# A nanobody against an isochorismatase family protein

The target, an isochorismatase family protein from Micromonosporaceae: MTAIDYDTRTEALFVSDLQRSEEPTPELIRAAVTETVDRLGERGCAALVAQEFGEHPDCAMTRMQWARHAILEAFRPE

The starting nanobody: EVQLVESGGRLVRTGGSLRLSCAASGFTSGINVMGWFRQAPGKEREVVAAIVVSRGVTWHADFVKGRFTISRDNAKNTVYLQMNSLKPEDTAVYYCAAFEFSRSSPSSGTLYWGQGTQVTVSS

Co-folded model of the target and the binder:
Amino acid sequence: MTAIDYDTRTEALFVSDLQRSEEPTPELIRAAVTETVDRLGERGCAALVAQEFGEHPDCAMTRMQWARHAILEAFRPE
Amino acid sequence: EVQLVESGGRLVRTGGSLRLSCAASGFTSGINVMGWFRQAPGKEREVVAAIVVSRGVTWHADFVKGRFTISRDNAKNTVYLQMNSLKPEDTAVYYCAAFEFSRSSPSSGTLYWGQGTQVTVSS
């Protein structure tokens, strides 16, 4: 099974280089998720999330809010 | 209602060990990240460790690596901080935090804090 679950998609987007201010397209978001999971793996993404929440909890909160919403939009069924 | 309750803080001697617990209750959505923070008198609150609940993946601040370990009991929404090789510099109030994000309302998230538990390490 190669399907990426919602938690992993949000964590991958969270740790990616994409910024909310760039208003990335759904296509760009989906590509960034794939690239990031391929590069870091599911646990690697989660490790960087844990680090960001530890080091910058307020910024991490805001970024996770964005990432969760963006993933729901980018991965909506057509 | 939503609560984080820390326990286990007490006075111990240098080199001793403690285990802190943080029980989470009243959450209606899933907790995504939990962590331990501390604040010593006259200092800013600082992060000690964090855990991403989905994978059980942990992170520890450099100043506690090798001495403190965060862990979680998935069945009880409880996190622990095992503290070994304690030093006087570890004296602080230790706070639990939880980051709750709703799957049904993904842009809504809340940061919760516990009341704190005092750890005092004597020479």

The site was mostly helical. It included the target's small residues Ala46, Ala47, Val49 and Ala50, a hydrophobic patch around Phe53, Met61 and Met64, and charged residues including Asp7, Glu11, Glu42, Arg43 and Arg68. Numbering is sequential along each chain, not by an antibody scheme.

All structures and binding outcomes were predicted, and none was measured. Each mutant was built on and compared with the baseline, the best design up to that point. Edited residues always belong to the binder.

## The hydrophobic patch and its surroundings

The first mutant changed threonine 110 to isoleucine in CDR3, where threonine grazed target Met61. The prediction was no change in binding. Isoleucine made equally little contact, suggesting a peripheral position.

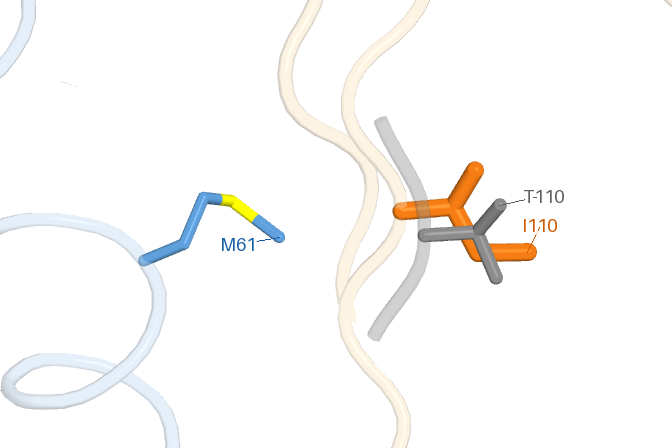
Threonine 110 to isoleucine is shown near target Met61, with the old side chain gray, the new one orange and the target residue blue. In every panel, a dashed line is a polar contact in that particular model; the text follows the consensus of the predictions, so the two can differ.

Three edits came together: valine 52 to tryptophan in CDR2, and serine 107 and threonine 110 to leucine in CDR3. Val52 had rested against target Ala46, Val49 and Ala50, while the others hardly reached the target. The predicted outcome was a decline. The complex could not be modelled reliably, so contacts offered no explanation.

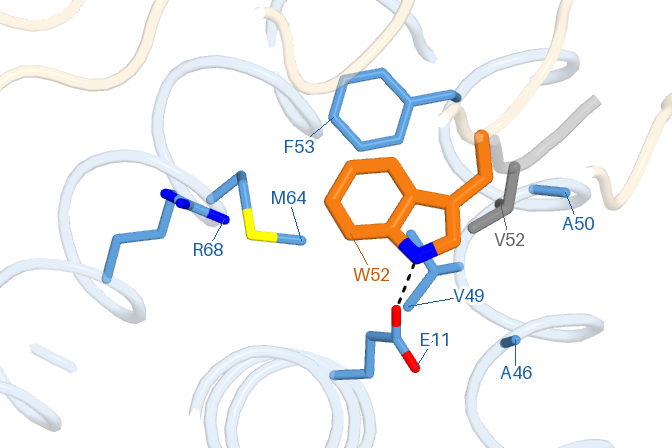
Valine 52 to tryptophan is shown with target Ala46, Val49, Ala50 and Phe53.

In CDR3, phenylalanine 101 to leucine was paired with arginine 103 to serine. Phe101 had touched target Phe53, Met61, Met64, Gln65 and Arg68, and Arg103 had skimmed target Tyr6 and Arg68. Predicted affinity decreased. Leu101 missed target Phe53 and Gln65, and Ser103 made no lasting contact, but neither edit could be singled out.

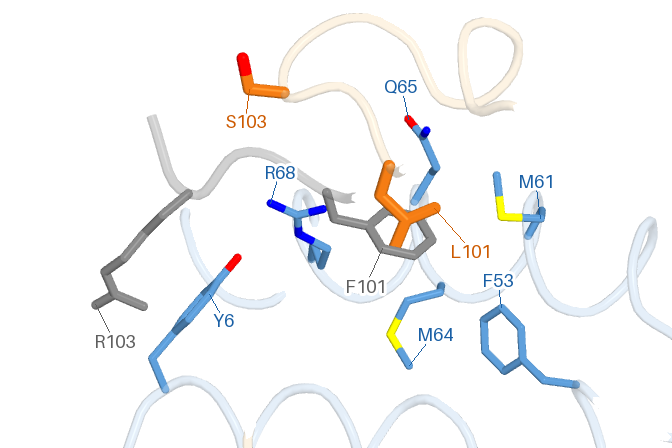
Phenylalanine 101 to leucine and arginine 103 to serine are shown with target Tyr6, Phe53, Gln65 and Arg68.

Valine 33 to tryptophan in CDR1 accompanied serine 102 to threonine in CDR3. Val33 had leaned on target Phe53, and Ser102 had made a backbone hydrogen bond to target Arg68. The mutant was expected to bind more weakly. Thr102 lost that bond, and although Trp33 still met target Phe53, binder Phe101 lost target Phe53 and Met61, perhaps crowded by the larger ring.

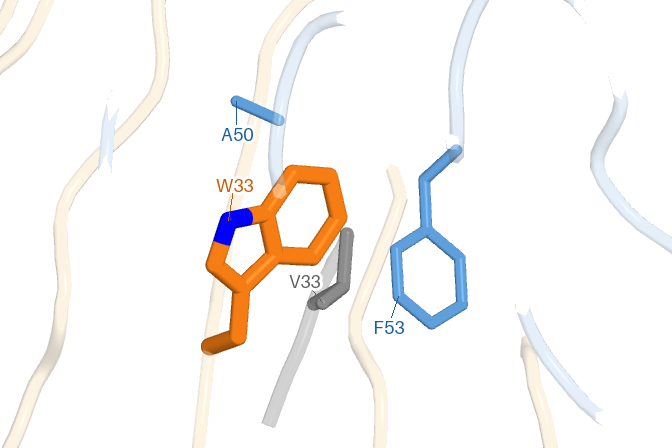
Valine 33 to tryptophan is shown with target Ala50 and Phe53.

Phenylalanine 101 to leucine returned, now with phenylalanine 99 to alanine. Both rings had covered the hydrophobic patch, Phe99 touching target Phe53, Pro57 and Met61. The mutant was predicted to be affinity-neutral. Ala99 kept only target Phe53, and Leu101 again reached less of the patch. New contacts from binder Leu111 to target Pro57 and binder Arg55 to target Glu11 may have compensated. The starting design remained the baseline.

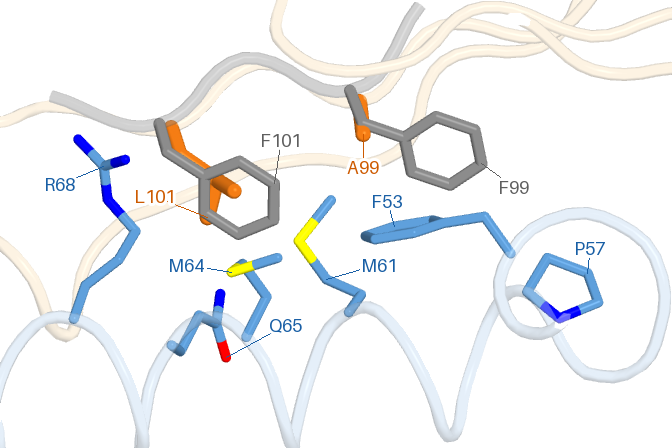
Phenylalanine 99 to alanine and phenylalanine 101 to leucine are shown with target Phe53, Pro57, Met61 and Met64.

## CDR2 and the alanine-rich helix

Alanine 50 to valine came with arginine 55 to proline. Binder Ala50 had only brushed target Ala50, whereas Arg55 had formed salt bridges with target Asp5 and Glu42 and a hydrogen bond to Thr8. Predicted binding was far stronger, and this mutant became the baseline. Val50 settled against target Ala50 and Phe53. Pro55 gave up those polar contacts but lay against target Glu42, Arg43 and Ala46, keeping a backbone hydrogen bond to Arg43. Added hydrophobic burial, a stiffer loop or both could explain the gain.

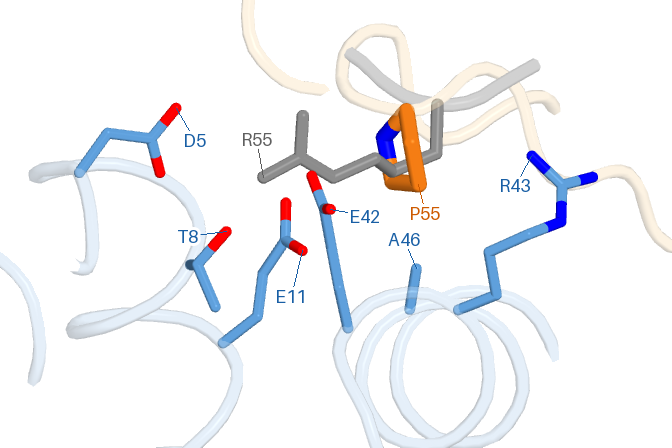
Arginine 55 to proline is shown with target Asp5, Thr8, Glu42 and Arg43.

Valine 52 to alanine altered a residue that now touched target Val49 and Ala50. The prediction was a far worse binder. Ala52 only grazed target Ala46, and binder Pro55 lost its backbone hydrogen bond. Valine's branched side chain probably filled space that a single methyl group could not.

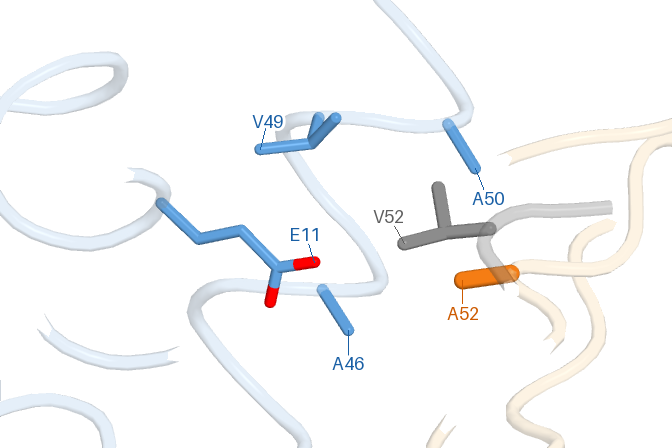
Valine 52 to alanine is shown with target Ala46, Val49 and Ala50.

At the same contact, valine 52 to tyrosine was combined with tryptophan 59 to arginine. Trp59 had covered target Ala50, Gln51 and Gly54. The computed outcome was a steep decline. Tyr52 hydrogen-bonded to target Glu11, but binder Val50 lost target Phe53, and Arg59 did not cover target Gly54. Tyrosine may have been too bulky, or arginine a poor substitute for a broad ring over glycine.

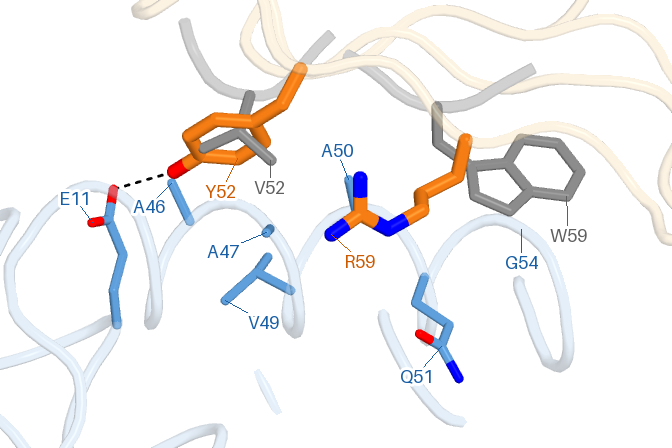
Valine 52 to tyrosine and tryptophan 59 to arginine are shown with target Glu11, Val49, Ala50 and Gly54.

## CDR1 and the borders of the patch

Asparagine 32 to arginine changed a CDR1 residue that scarcely reached target Asp7 and Arg68. Predicted affinity increased, and the edit joined the baseline. Arg32 formed salt bridges with target Asp7 and Glu11, which apparently outweighed repulsion from nearby target Arg68.

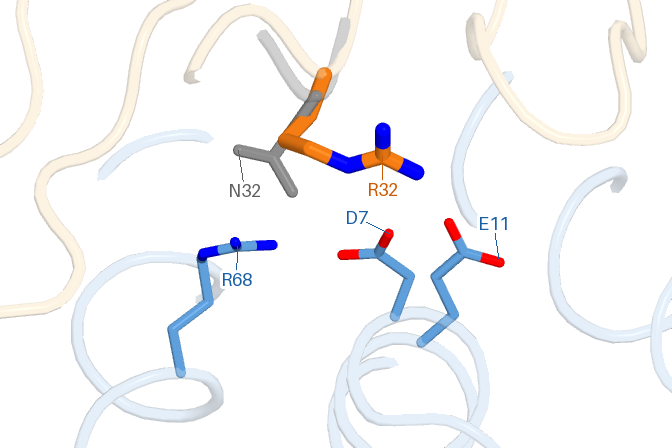
Asparagine 32 to arginine is shown with target Asp7, Glu11 and Arg68.

Phenylalanine 99 to leucine accompanied serine 107 to tyrosine. Phe99 had touched target Phe53, Pro57 and Met61, and Ser107 had skimmed target Gln65. The mutant was expected to bind much more weakly. Leu99 lost target Pro57, Tyr107 met target His69, and binder Phe101 lost much of its hold on the patch. Since alanine at 99 had been tolerated in another combination, losing the ring may not have been the whole cause.

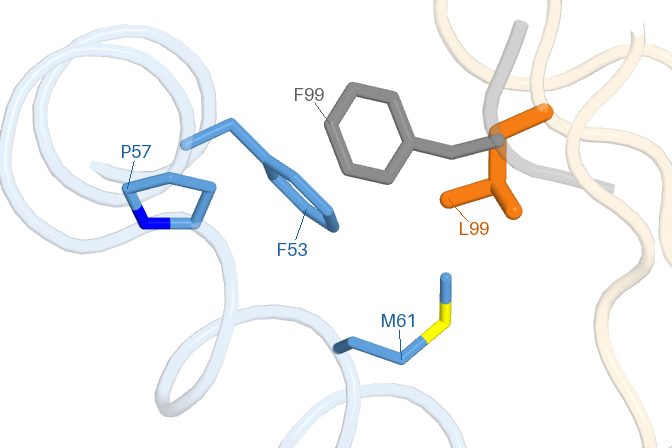
Phenylalanine 99 to leucine is shown with target Phe53, Pro57 and Met61.

Leucine 111 to isoleucine reshaped a CDR3 side chain resting on target Met61. The edit was predicted to be affinity-reducing. Ile111 kept that contact, while binder Arg103 lost target Tyr6. Branching nearer the backbone may have disturbed the loop, though the contacts gave no clear cause.

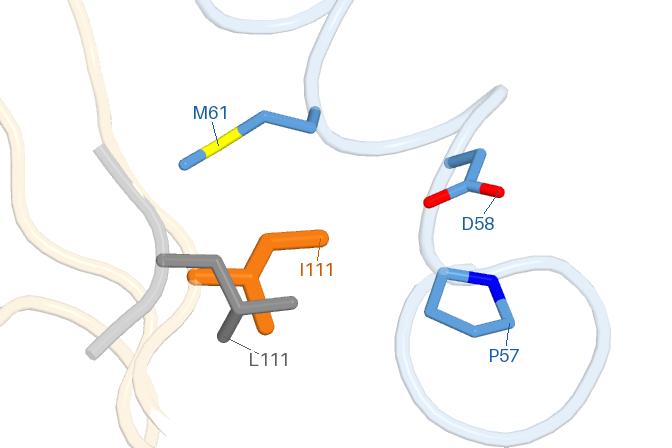
Leucine 111 to isoleucine is shown with target Pro57, Asp58 and Met61.

The next mutant combined tryptophan 59 to aspartate, phenylalanine 99 to valine and serine 107 to histidine. Trp59 had spanned target Ala50, Gln51, Gly54 and Glu55, with Phe99 on the patch and Ser107 at its margin. Predicted binding was far weaker than the baseline's. The nanobody shifted: Asp59 lost target Gly54 and Glu55, Val99 lost target Pro57, and His107 met target Arg68 and His69. A short acid near target Glu55 plausibly contributed.

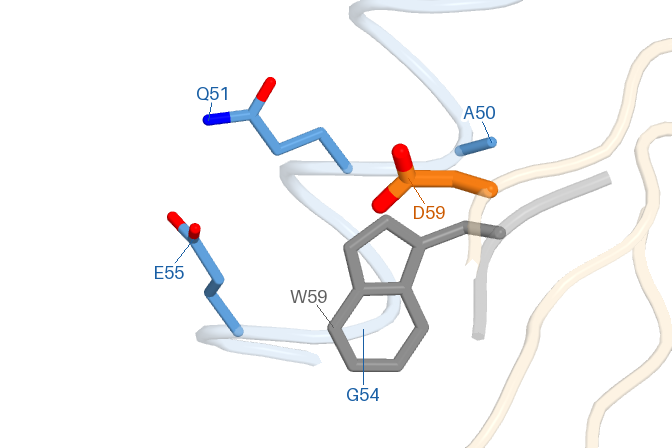
Tryptophan 59 to aspartate is shown with target Ala50, Gln51, Gly54 and Glu55.

## The charged rim

Proline 55 to arginine and valine 57 to glutamate in CDR2 came with arginine 103 to serine. Pro55 and Val57 had both touched target Arg43 and Ala46, and Arg103 had rested on target Tyr6. The prediction was a better binder, and all three edits were carried forward. Arg55 regained its salt bridges to target Asp5 and Glu42, Glu57 paired with target Arg43, and Ser103 made little contact. Complementary charges were the likely benefit, though no edit was isolated.

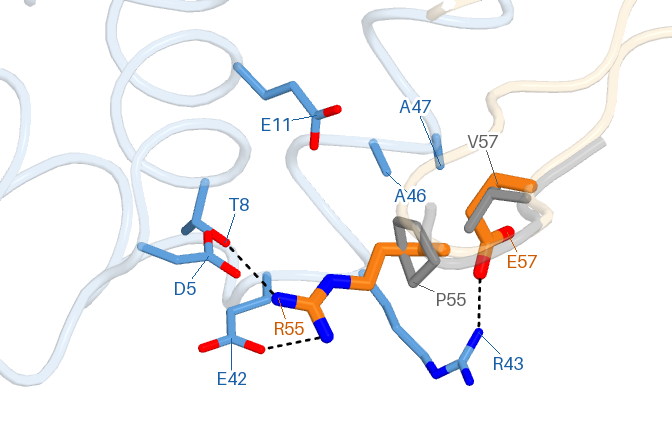
Proline 55 to arginine and valine 57 to glutamate are shown with target Asp5, Glu42, Arg43 and Ala46.

Glutamate 57 to aspartate was combined with phenylalanine 101 to tryptophan and threonine 110 to phenylalanine. Glu57 had paired with target Arg43, Phe101 had covered the patch, and Thr110 had grazed target Met61. The predicted outcome was a large decline. Asp57 kept the salt bridge, Trp101 lost only target Gln65, and Phe110 stayed peripheral. These modest changes did not explain so large a drop.

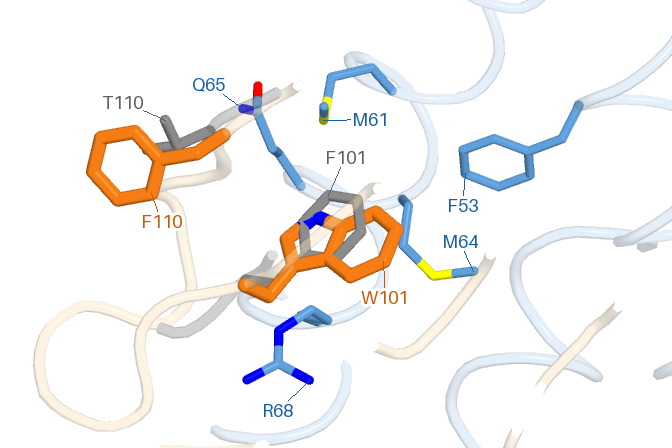
Phenylalanine 101 to tryptophan and threonine 110 to phenylalanine are shown with target Phe53, Met61, Met64 and Gln65.

Arginine 32 to aspartate came with valine 33 to tyrosine. Arg32 had paired with target Asp7, and Val33 had touched target Phe53. Computed affinity decreased sharply. Asp32 paired with target Arg68 instead, and Tyr33 added target Glu11, Val49 and Met64, while binder Val50, Val52 and Ser54 each lost a contact. The charge reversal may have been costly, or the large ring may have displaced CDR2.

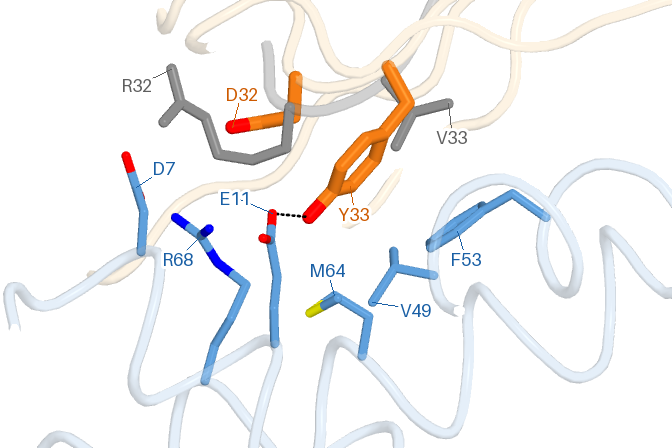
Arginine 32 to aspartate and valine 33 to tyrosine are shown with target Asp7, Glu11, Phe53 and Arg68.

Glutamate 57 to arginine changed the residue contacting target Arg43, Ala46 and Ala47. The mutant was expected to bind more weakly. Arg57 kept both alanine contacts and hydrogen-bonded to the backbone of target Arg43, but replacing a salt bridge with neighbouring positive charges probably cost more.

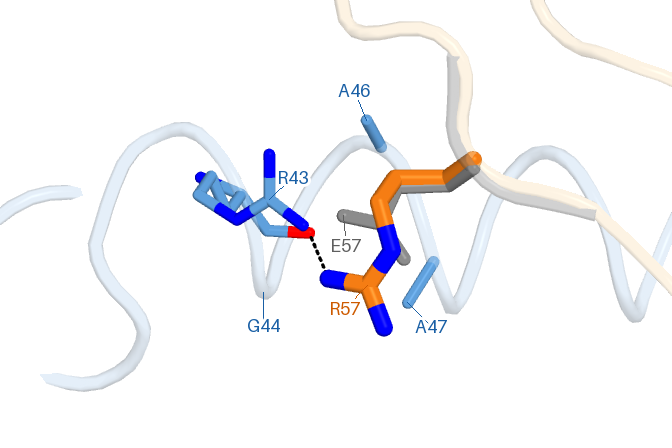
Glutamate 57 to arginine is shown with target Arg43, Ala46 and Ala47.

## The whole interface

The best design carried asparagine 32 to arginine, alanine 50 to valine, valine 57 to glutamate and arginine 103 to serine. It was predicted, with a confidently modelled interface, to bind far better than the start.

Its sequence: EVQLVESGGRLVRTGGSLRLSCAASGFTSGIRVMGWFRQAPGKEREVVAVIVVSRGETWHADFVKGRFTISRDNAKNTVYLQMNSLKPEDTAVYYCAAFEFSSSSPSSGTLYWGQGTQVTVSS

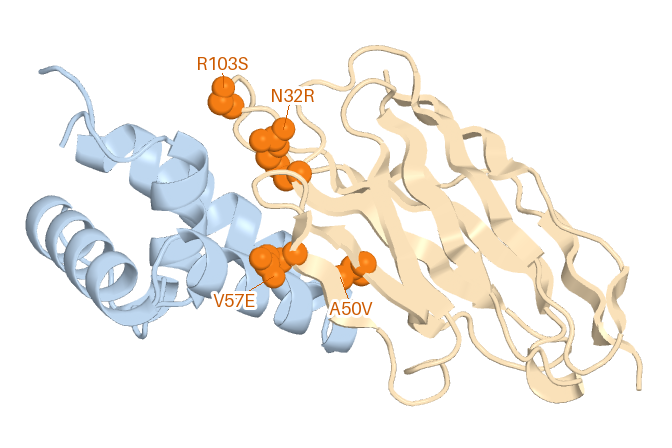
The final complex is shown with the target pale blue, the binder pale orange and side chains that differ from the start as orange spheres.

The predictions favored compact hydrophobic residues at the binder's centre, with valines at 33, 50 and 52, surrounded by Trp59 over target Gly54 and by Phe99, Phe101 and Leu111 on the hydrophobic patch. The case for the phenylalanines was less firm, since one double replacement was neutral. At the rim they favored complementary charges: binder Arg32 facing target Asp7, binder Arg55 facing target Asp5 and Glu42, and binder Glu57 facing target Arg43.

Predictions for single edits argued against alanine at binder position 52, arginine at 57 and isoleucine at 111. Combined edits suggested, less directly, avoiding aromatic rings at 33 and 52, charged residues at 59, an acid at 32 and bulky side chains at 107.